# Reading a minibinder interface, mutation by mutation

The target is a (S)-ureidoglycine aminohydrolase cupin domain-containing protein from Streptomyces.

Target sequence: MTNTEGYASSSVTAQSWEPYVEDGRETGEIHWLVQAEEGQMSGLWRIGPVEGAEFPYKPAATDTFHVIEGEAELETPDGEKIEVVAGGIYSFPAGFAATWRTRSPFMKFFVVG

Starting minibinder: SINMQAMAYFIVIRKGLRELVRLRGGDEAARRRIAEQVKENVKEMLKRASPEQLRKQIKVLEKLAEELKDDPEVVKLIEEIIRDLEERLRELEQ

Modelled complex:
């Protein structure tokens, strides 16, 4: 297995977005940069003006991301609250569990795996 | 659209299988714990993967078994996982 054909590139101005569906629930949109079932995934995830919206956040693999726009909160089952804000860089391991609450229009660049 | 969690579980499953080979002859308790994590991740993946994803994953696992053929215990585990995926695929297509 080799990526001998080159590279991938994109930007926050990308026009190709698809609905992201997890466990039957549409949760924002994804613009893919790298989508390989054999390796890691990367791209942009965004969620529109859905204030107060919350959903389970339980990454199956390490989710590392840089917040480009907006803010959100993660609340662990123990009640710890983690602020997720524009400019921030975060990494959550597989098995991490929290409630994700979006507080504004939100966009992040992510790498999973 | 592709289920991202199913893809993420598959990534971790493959990493776990490679880690078992890397730890061959090492800490037996660690190997058992990793094997159990792999089995749990397979269960979670099977809850989410589509027939299209399962077909691709089976082919990837067949190639992985050939790659890791020097470790018969891991190859046996991969073959068991493939059978689980094939059974799930049959369930979804009935």
């Amino acid at each position: 297995m080799t990526n001998t054909e080159g590279y991938a590139s994109s930007s926050v101005t990308a026009q190709s977005w698809e609905p992201y569906v997890e466990d039957g629930r549409e949760t924002g949109e994804i613009h893919w940069l790298v989508q390989a079932e054999e390796g890691q995934m990367s791209g942009l995830w965004r969620i529109g003006p859905v204030e107060g919206a919350e959903f389970p956040y339980k990454p199956a693999a390490t989710d590392t991301f840089h917040v480009i726009e907006g803010e959100a909160e993660l609340e662990t089952p123990d009640g710890e609250k983690i602020e997720v804000v524009a400019g921030g860089i975060y990494s959550f391991p597989a098995g991490f569990a929290a409630t994700w609450r979006t507080r504004s229009p939100f966009m992040k660049f992510f790498v999973v795996g | 659209s592709i289920n991202m969690q199913a893809m993420a579980y598959f990534i971790v499953i493959r990493k776990g299988l490679r880690e078992l080979v890397r730890l061959r002859g090492g800490d037996e308790a660690a190997r058992r714990r990793i094997a159990e994590q792999v089995k749990e991740n397979v269960k979670e993946m099977l809850k989410r993967a589509s027939p299209e994803q399962l077909r691709k994953q089976i082919k990837v696992l067949e190639k992985l078994a050939e790659e890791l053929k020097d470790d018969p215990e891991v190859v046996k585990l991969i073959e068991e996982i493939i059978r689980d995926l094939e059974e799930r695929l049959r369930e979804l297509e009935q």

All structures and binding effects here are computed, not measured.

## The binder's N-terminal end

The first candidate carries p.Gln5Met in helix 1. Binder Gln5 hydrogen bonds to target Glu22 and to the backbone of target Lys58 and Ala60. Following this mutation, the complex is predicted to be far less stable, and the binder cannot be placed reliably. Methionine has similar reach but no amide, so the lost hydrogen bonds are the likely cause. The starting design remains the current lead.

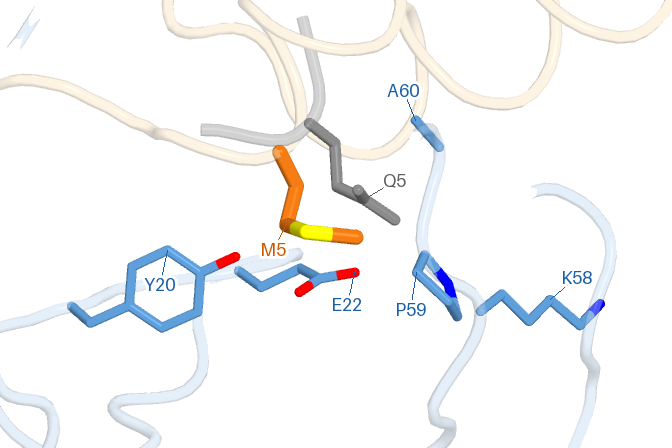
The p.Gln5Met site, with the old side chain in gray, the new one in orange, and target residues including Glu22, Lys58 and Ala60 in blue. Each close-up shows one of several predicted models, with close polar atoms joined by dashes; the text follows the consensus of the predictions, so the two can differ.

Next comes p.Ser1Lys + p.Gln53His. Binder Ser1, in the opening loop, grazes target Glu18 and Pro19, while binder Gln53 in helix 3 has no lasting contact. The pair seems not to matter for predicted binding and is not kept. Neither new residue engages the target, and there was probably little to lose.

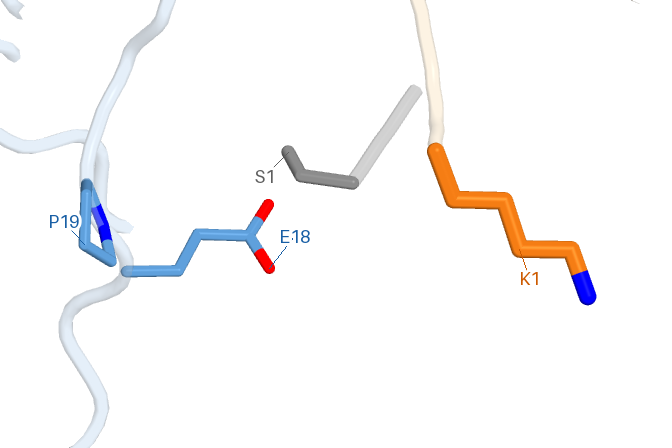
The p.Ser1Lys site with target Glu18 and Pro19.

The candidate p.Met7Phe + p.Ala8Val + p.Arg14His alters helix 1. Binder Met7 rests against target Gln35 and Met41, Ala8 meets target Ala60, and Arg14 hydrogen bonds to the backbone of target Glu37 and Glu38. This variant is predicted to bind far less tightly than the current lead. No dependable arrangement emerges. Bulkier side chains at 7 and 8 may crowd the interface, but no single mutation can be blamed.

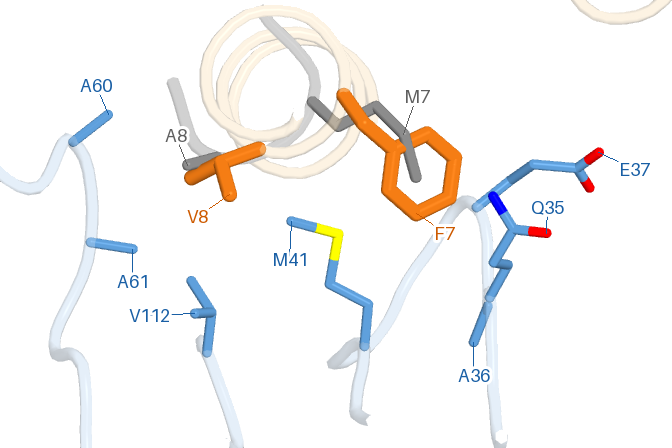
The p.Met7Phe + p.Ala8Val sites with target Gln35, Met41 and Ala60.

With p.Ile2Phe + p.Met4Phe, two aliphatic residues become aromatic. Binder Ile2, in the loop, only brushes target Gln35. Binder Met4, in helix 1, lies against the target's strand residues Tyr20, Trp32, Met41, Phe110 and Val112. The prediction for this variant is that it binds better, and it becomes the current lead.

Binder Phe2 now leans on target Trp32, Gln35 and Met41, while Phe4 keeps the methionine's partners and adds target Ile30. Broad, flat rings plausibly cover this largely hydrophobic patch more fully, though the gain belongs to the pair.

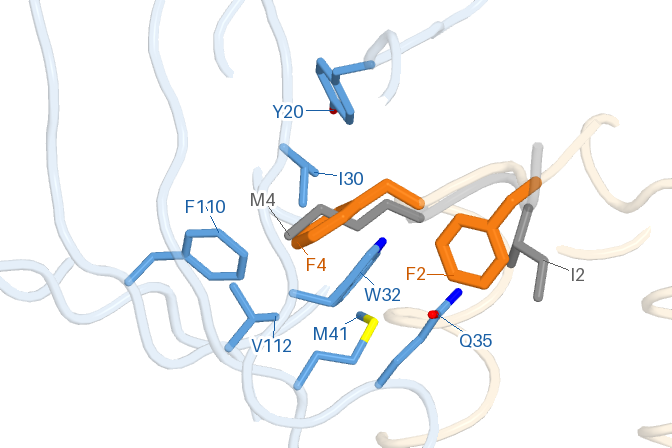
The p.Ile2Phe + p.Met4Phe sites with target Tyr20, Ile30, Trp32, Gln35, Met41 and Phe110.

## Helix 1 against the target's strands and loops

The next candidate is p.Phe4Ile + p.Ala8Met + p.Ile11Lys. Binder Phe4 occupies the hydrophobic patch, Ala8 sits by target Ala60, and Ile11 lies along target Gly39, Gln40 and Met41. Relative to the current lead, the trio is predicted to strongly disfavor complex formation, leaving no trustworthy binding geometry. A lost ring, extra bulk and a charge in a packed position could each contribute.

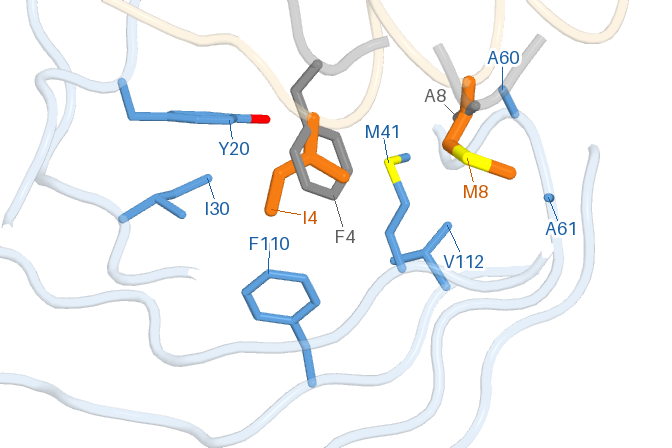
The p.Phe4Ile + p.Ala8Met sites with target Tyr20, Met41, Ala60 and Phe110.

Polar residues change in p.Gln5Asn + p.Arg14Tyr + p.Lys15Glu. Binder Gln5 touches target Glu22 and bonds to the target backbone at Lys58 and Ala60, while binder Arg14 and Lys15 touch target Glu38 and Gly39, respectively. With these mutations in place, computed binding falls steeply, and the binder's position is uncertain. Asparagine may be too short for glutamine's hydrogen bonds, and the new glutamate may be repelled by the target's acidic Glu37–Glu38 loop.

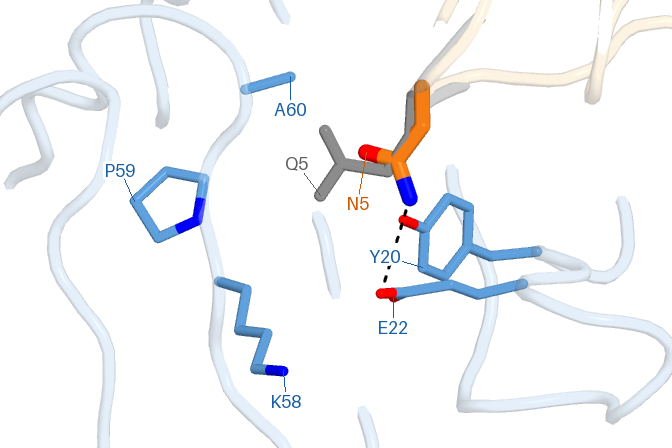
The p.Gln5Asn site with target Glu22, Lys58 and Ala60.

In p.Phe4Leu + p.Arg18Gln, the binder's ring on the hydrophobic patch is exchanged along with a helix 1 arginine that forms a salt bridge to target Glu38. The modelled complex is less stable afterwards. Binder Leu4 still reaches target Tyr20, Trp32 and Met41 but misses Ile30, Phe110 and Val112, and binder Gln18 finds no regular partner. Both thinner packing and the missing charge pair are plausible costs.

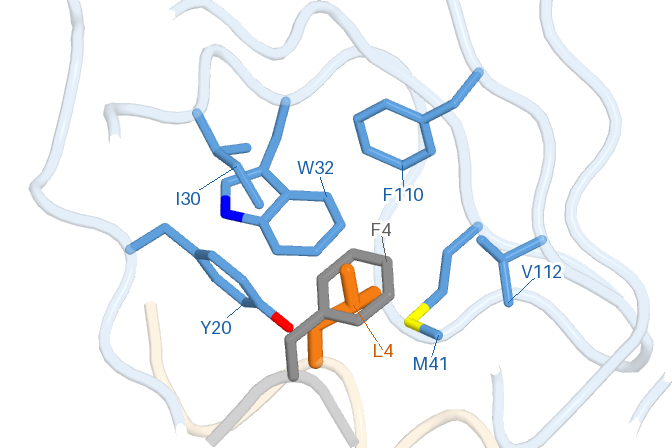
The p.Phe4Leu site with target Tyr20, Ile30, Trp32, Met41, Phe110 and Val112.

The mutation p.Phe4Val changes that same patch-covering residue alone. It seems to hurt predicted binding badly, and no convincing complex forms. Short, β-branched valine probably cannot span the patch, and it is also a poorer helix former. This result ties a large effect to binder position 4 itself.

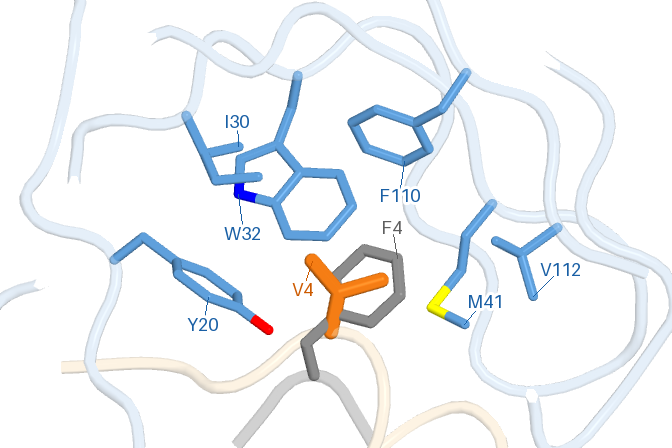
The p.Phe4Val site with target Tyr20, Trp32, Met41 and Phe110.

Farther along helix 1 is p.Tyr9Val + p.Arg14Tyr. Binder Tyr9 contacts target Ala60, and Arg14 contacts target Glu38. This variant is expected to bind less tightly than the current lead. Binder Tyr14 still meets target Glu38, and binder Val60 gains contact with target Glu37, but Val9 only skims target Ala60. Reduced reach at position 9 is a reasonable, unisolated explanation.

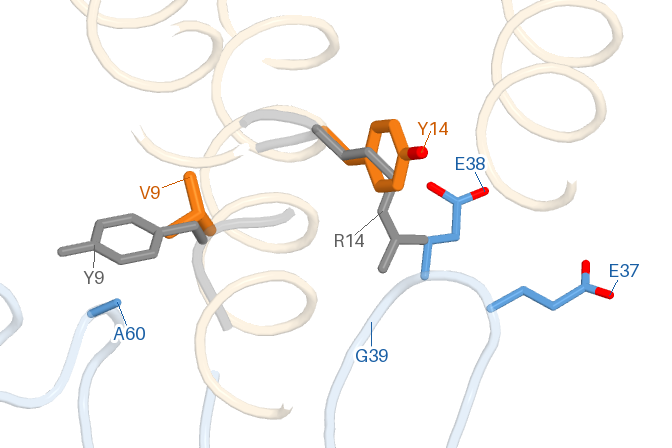
The p.Tyr9Val + p.Arg14Tyr sites with target Glu37, Glu38 and Ala60.

## The binder's opening loop and its neighbors

The candidate p.Phe2His + p.Phe4Ile replaces binder Phe2, which lies on target Trp32, Gln35 and Met41, and Phe4 on the adjoining patch. The computed verdict is that it binds far worse.

Binder His2 hydrogen bonds to target Gln35 but gives up the packing. Binder Ile4 gains a backbone hydrogen bond to target Tyr20 while losing target Met41 and Val112. Elsewhere, binder Asn3 bonds to the backbone of target Val21, and binder Gln5 touches target Pro59. New hydrogen bonds apparently do not repay the lost hydrophobic coverage.

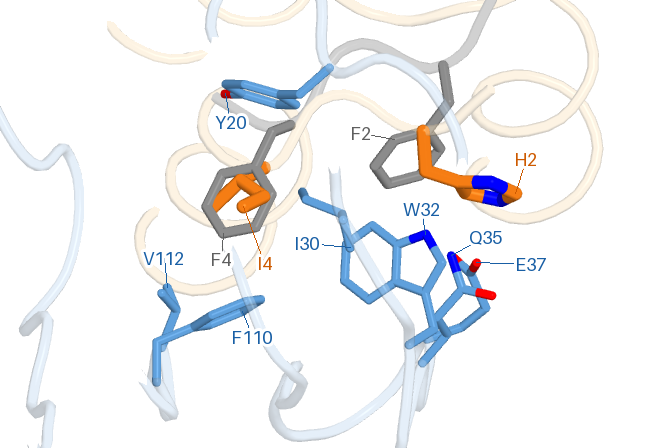
The p.Phe2His + p.Phe4Ile sites with target Tyr20, Trp32, Gln35 and Phe110.

Next, p.Phe2Ser + p.Ala8Met + p.Ile11Ser changes the binder's ring on target Trp32, its alanine beside target Ala60 and its isoleucine along target Gly39 to Met41. In the prediction, this combination heavily disfavors complex formation relative to the current lead. The binder has no settled placement. The serines probably remove useful nonpolar surface, and methionine may be too large for position 8.

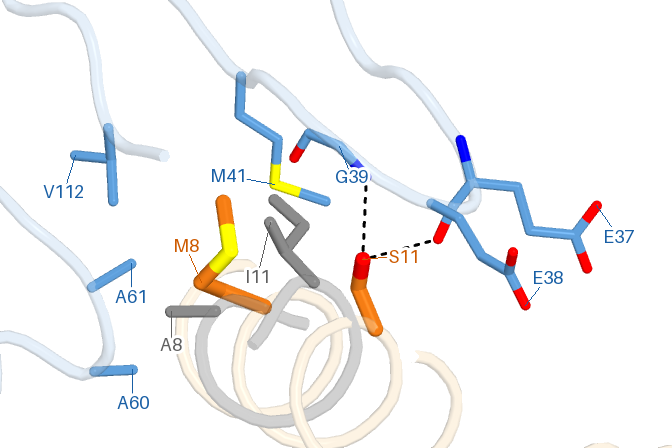
The p.Ala8Met + p.Ile11Ser sites with target Gly39, Met41, Ala60 and Ala61.

In p.Phe2Pro + p.Arg14Val + p.Glu87Lys, binder Phe2 again starts on target Trp32, Gln35 and Met41. Binder Arg14 touches target Glu38, and Glu87 in helix 4 has no persistent partner. With these in place, predicted binding drops sharply. Binder Pro2 merely grazes target Val21, Val14 keeps the contact with target Glu38, and Lys87 stays unengaged. Binder Gln5 also loses its bond to the backbone of target Ala60. The missing ring is the likeliest of several possible causes.

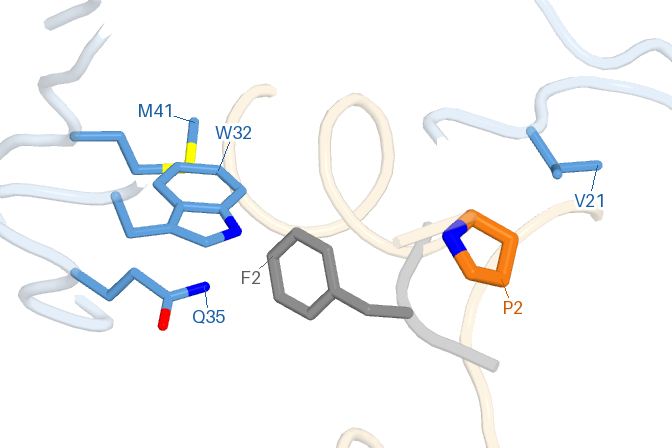
The p.Phe2Pro site with target Val21, Trp32, Gln35 and Met41.

## Around the target's Glu38 and Ala60 loops

The single mutation p.Lys15Ile replaces a helix 1 lysine that rests on target Gly39. Following the change, the complex is predicted to be less stable. Binder Ile15 makes no sustained contact, suggesting that lysine's length, and perhaps its charge near the acidic loop, is useful.

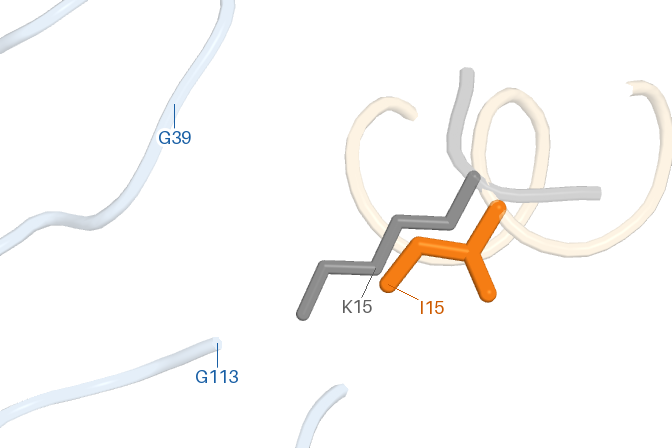
The p.Lys15Ile site with target Gly39 and Gly113.

Another single mutation, p.Met7Gln, changes a binder residue that now sits against target Ala36 and Met41. It seems to help predicted binding and joins the current lead. Binder Gln7 keeps the contact with target Met41. Elsewhere, binder Ile11 reaches target Gly113, binder Lys56 forms a salt bridge with target Glu37, and binder Val60 meets target Glu38. A polar side chain of similar length may suit the edge of the acidic loop and let the binder settle closer.

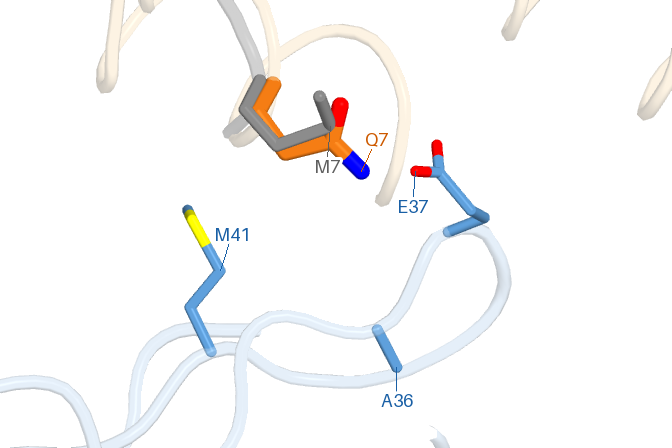
The p.Met7Gln site with target Ala36, Glu37 and Met41.

The candidate p.Phe2Ile + p.Lys56His + p.Lys63Phe replaces the binder's loop ring on target Trp32, Gln35 and Met41, plus two helix 3 lysines that form salt bridges with target Glu37 and Glu38, respectively. It is predicted to bind much less tightly than the current lead, with no credible docking geometry. The starting design could be placed with Ile2, so losing the ring and both charges together may explain the severity.

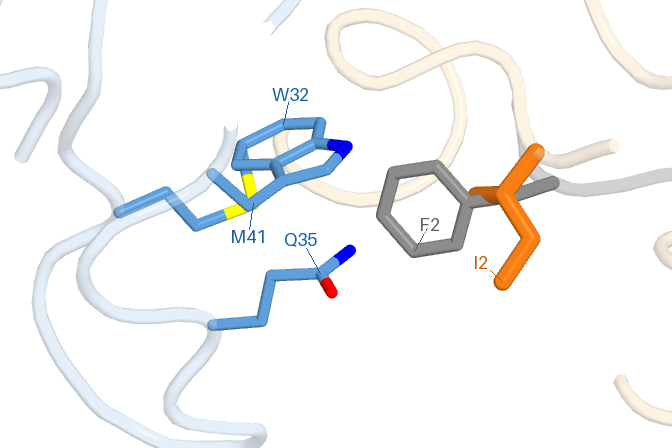
The p.Phe2Ile site with target Trp32, Gln35 and Met41.

In p.Val12Ser + p.Arg14Asn + p.Glu67Lys, binder Val12 starts against target Ala61. Binder Arg14 touches target Glu38 and bonds to its backbone, while Glu67 in helix 3 has no stable contact. Here the prediction is better binding, and all three mutations are kept.

Binder Ser12 hydrogen bonds to the backbone of target Ala60. Binder Asn14 and Lys67 hold no contacts, and binder Lys63 loses its salt bridge to target Glu38. The new bond may outweigh those losses, and Lys67 could add long-range attraction, but the contacts alone do not settle it.

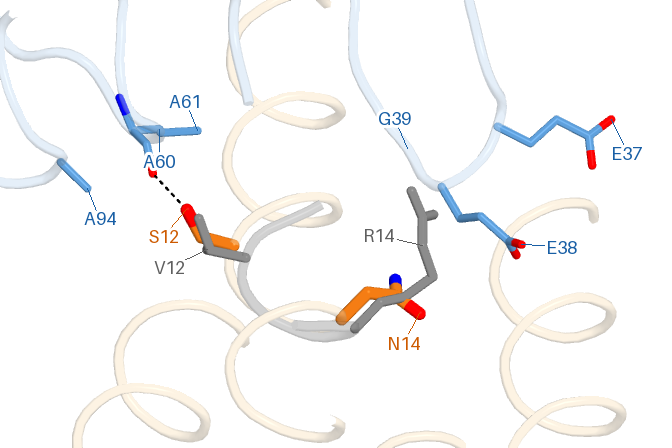
The p.Val12Ser + p.Arg14Asn sites with target Glu38, Ala60 and Ala61.

## The whole interface

The best design of the series combines p.Ile2Phe + p.Met4Phe + p.Met7Gln + p.Val12Ser + p.Arg14Asn + p.Glu67Lys. It is predicted to bind far better than the start, with a confidently modelled interface.

Final sequence: SFNFQAQAYFISINKGLRELVRLRGGDEAARRRIAEQVKENVKEMLKRASPEQLRKQIKVLEKLAEKLKDDPEVVKLIEEIIRDLEERLRELEQ

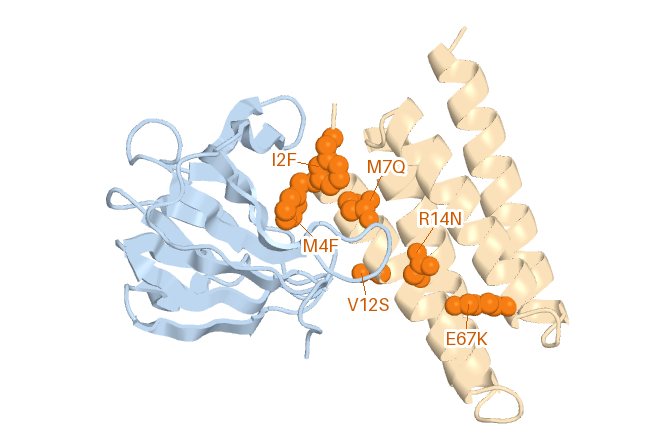
The final complex, with the target in pale blue, the binder in pale orange and the side chains that differ from the start as orange spheres.

Above all, the predictions favor phenylalanines at binder positions 2 and 4, covering the target's hydrophobic strands around Trp32 and Met41. Small Ala8, long Tyr9 and nonpolar Ile11 continue the binder's contact surface, although these were only changed alongside other residues.

Around that core, the predictions favor neutral polar side chains of suitable length. In the final model, binder Gln5 hydrogen bonds to target Glu22, Gln7 to the backbone of target Ala36 and Glu37, and Ser12 to the backbone of target Ala60. Binder Arg48 adds a salt bridge to target Asp23, and binder Val60 rests against target Glu38. Lysine is preferred over isoleucine at binder position 15, though it has no firm contact in the final model, while arginine at 14 is not essential.

The predictions argue against smaller aliphatic residues at binder position 4 and methionine at 5. More tentatively, since the mutations came in groups, they also argue against giving up phenylalanine at 2, adding bulk at 8, making 11 polar or charged, and removing both lysines at 56 and 63.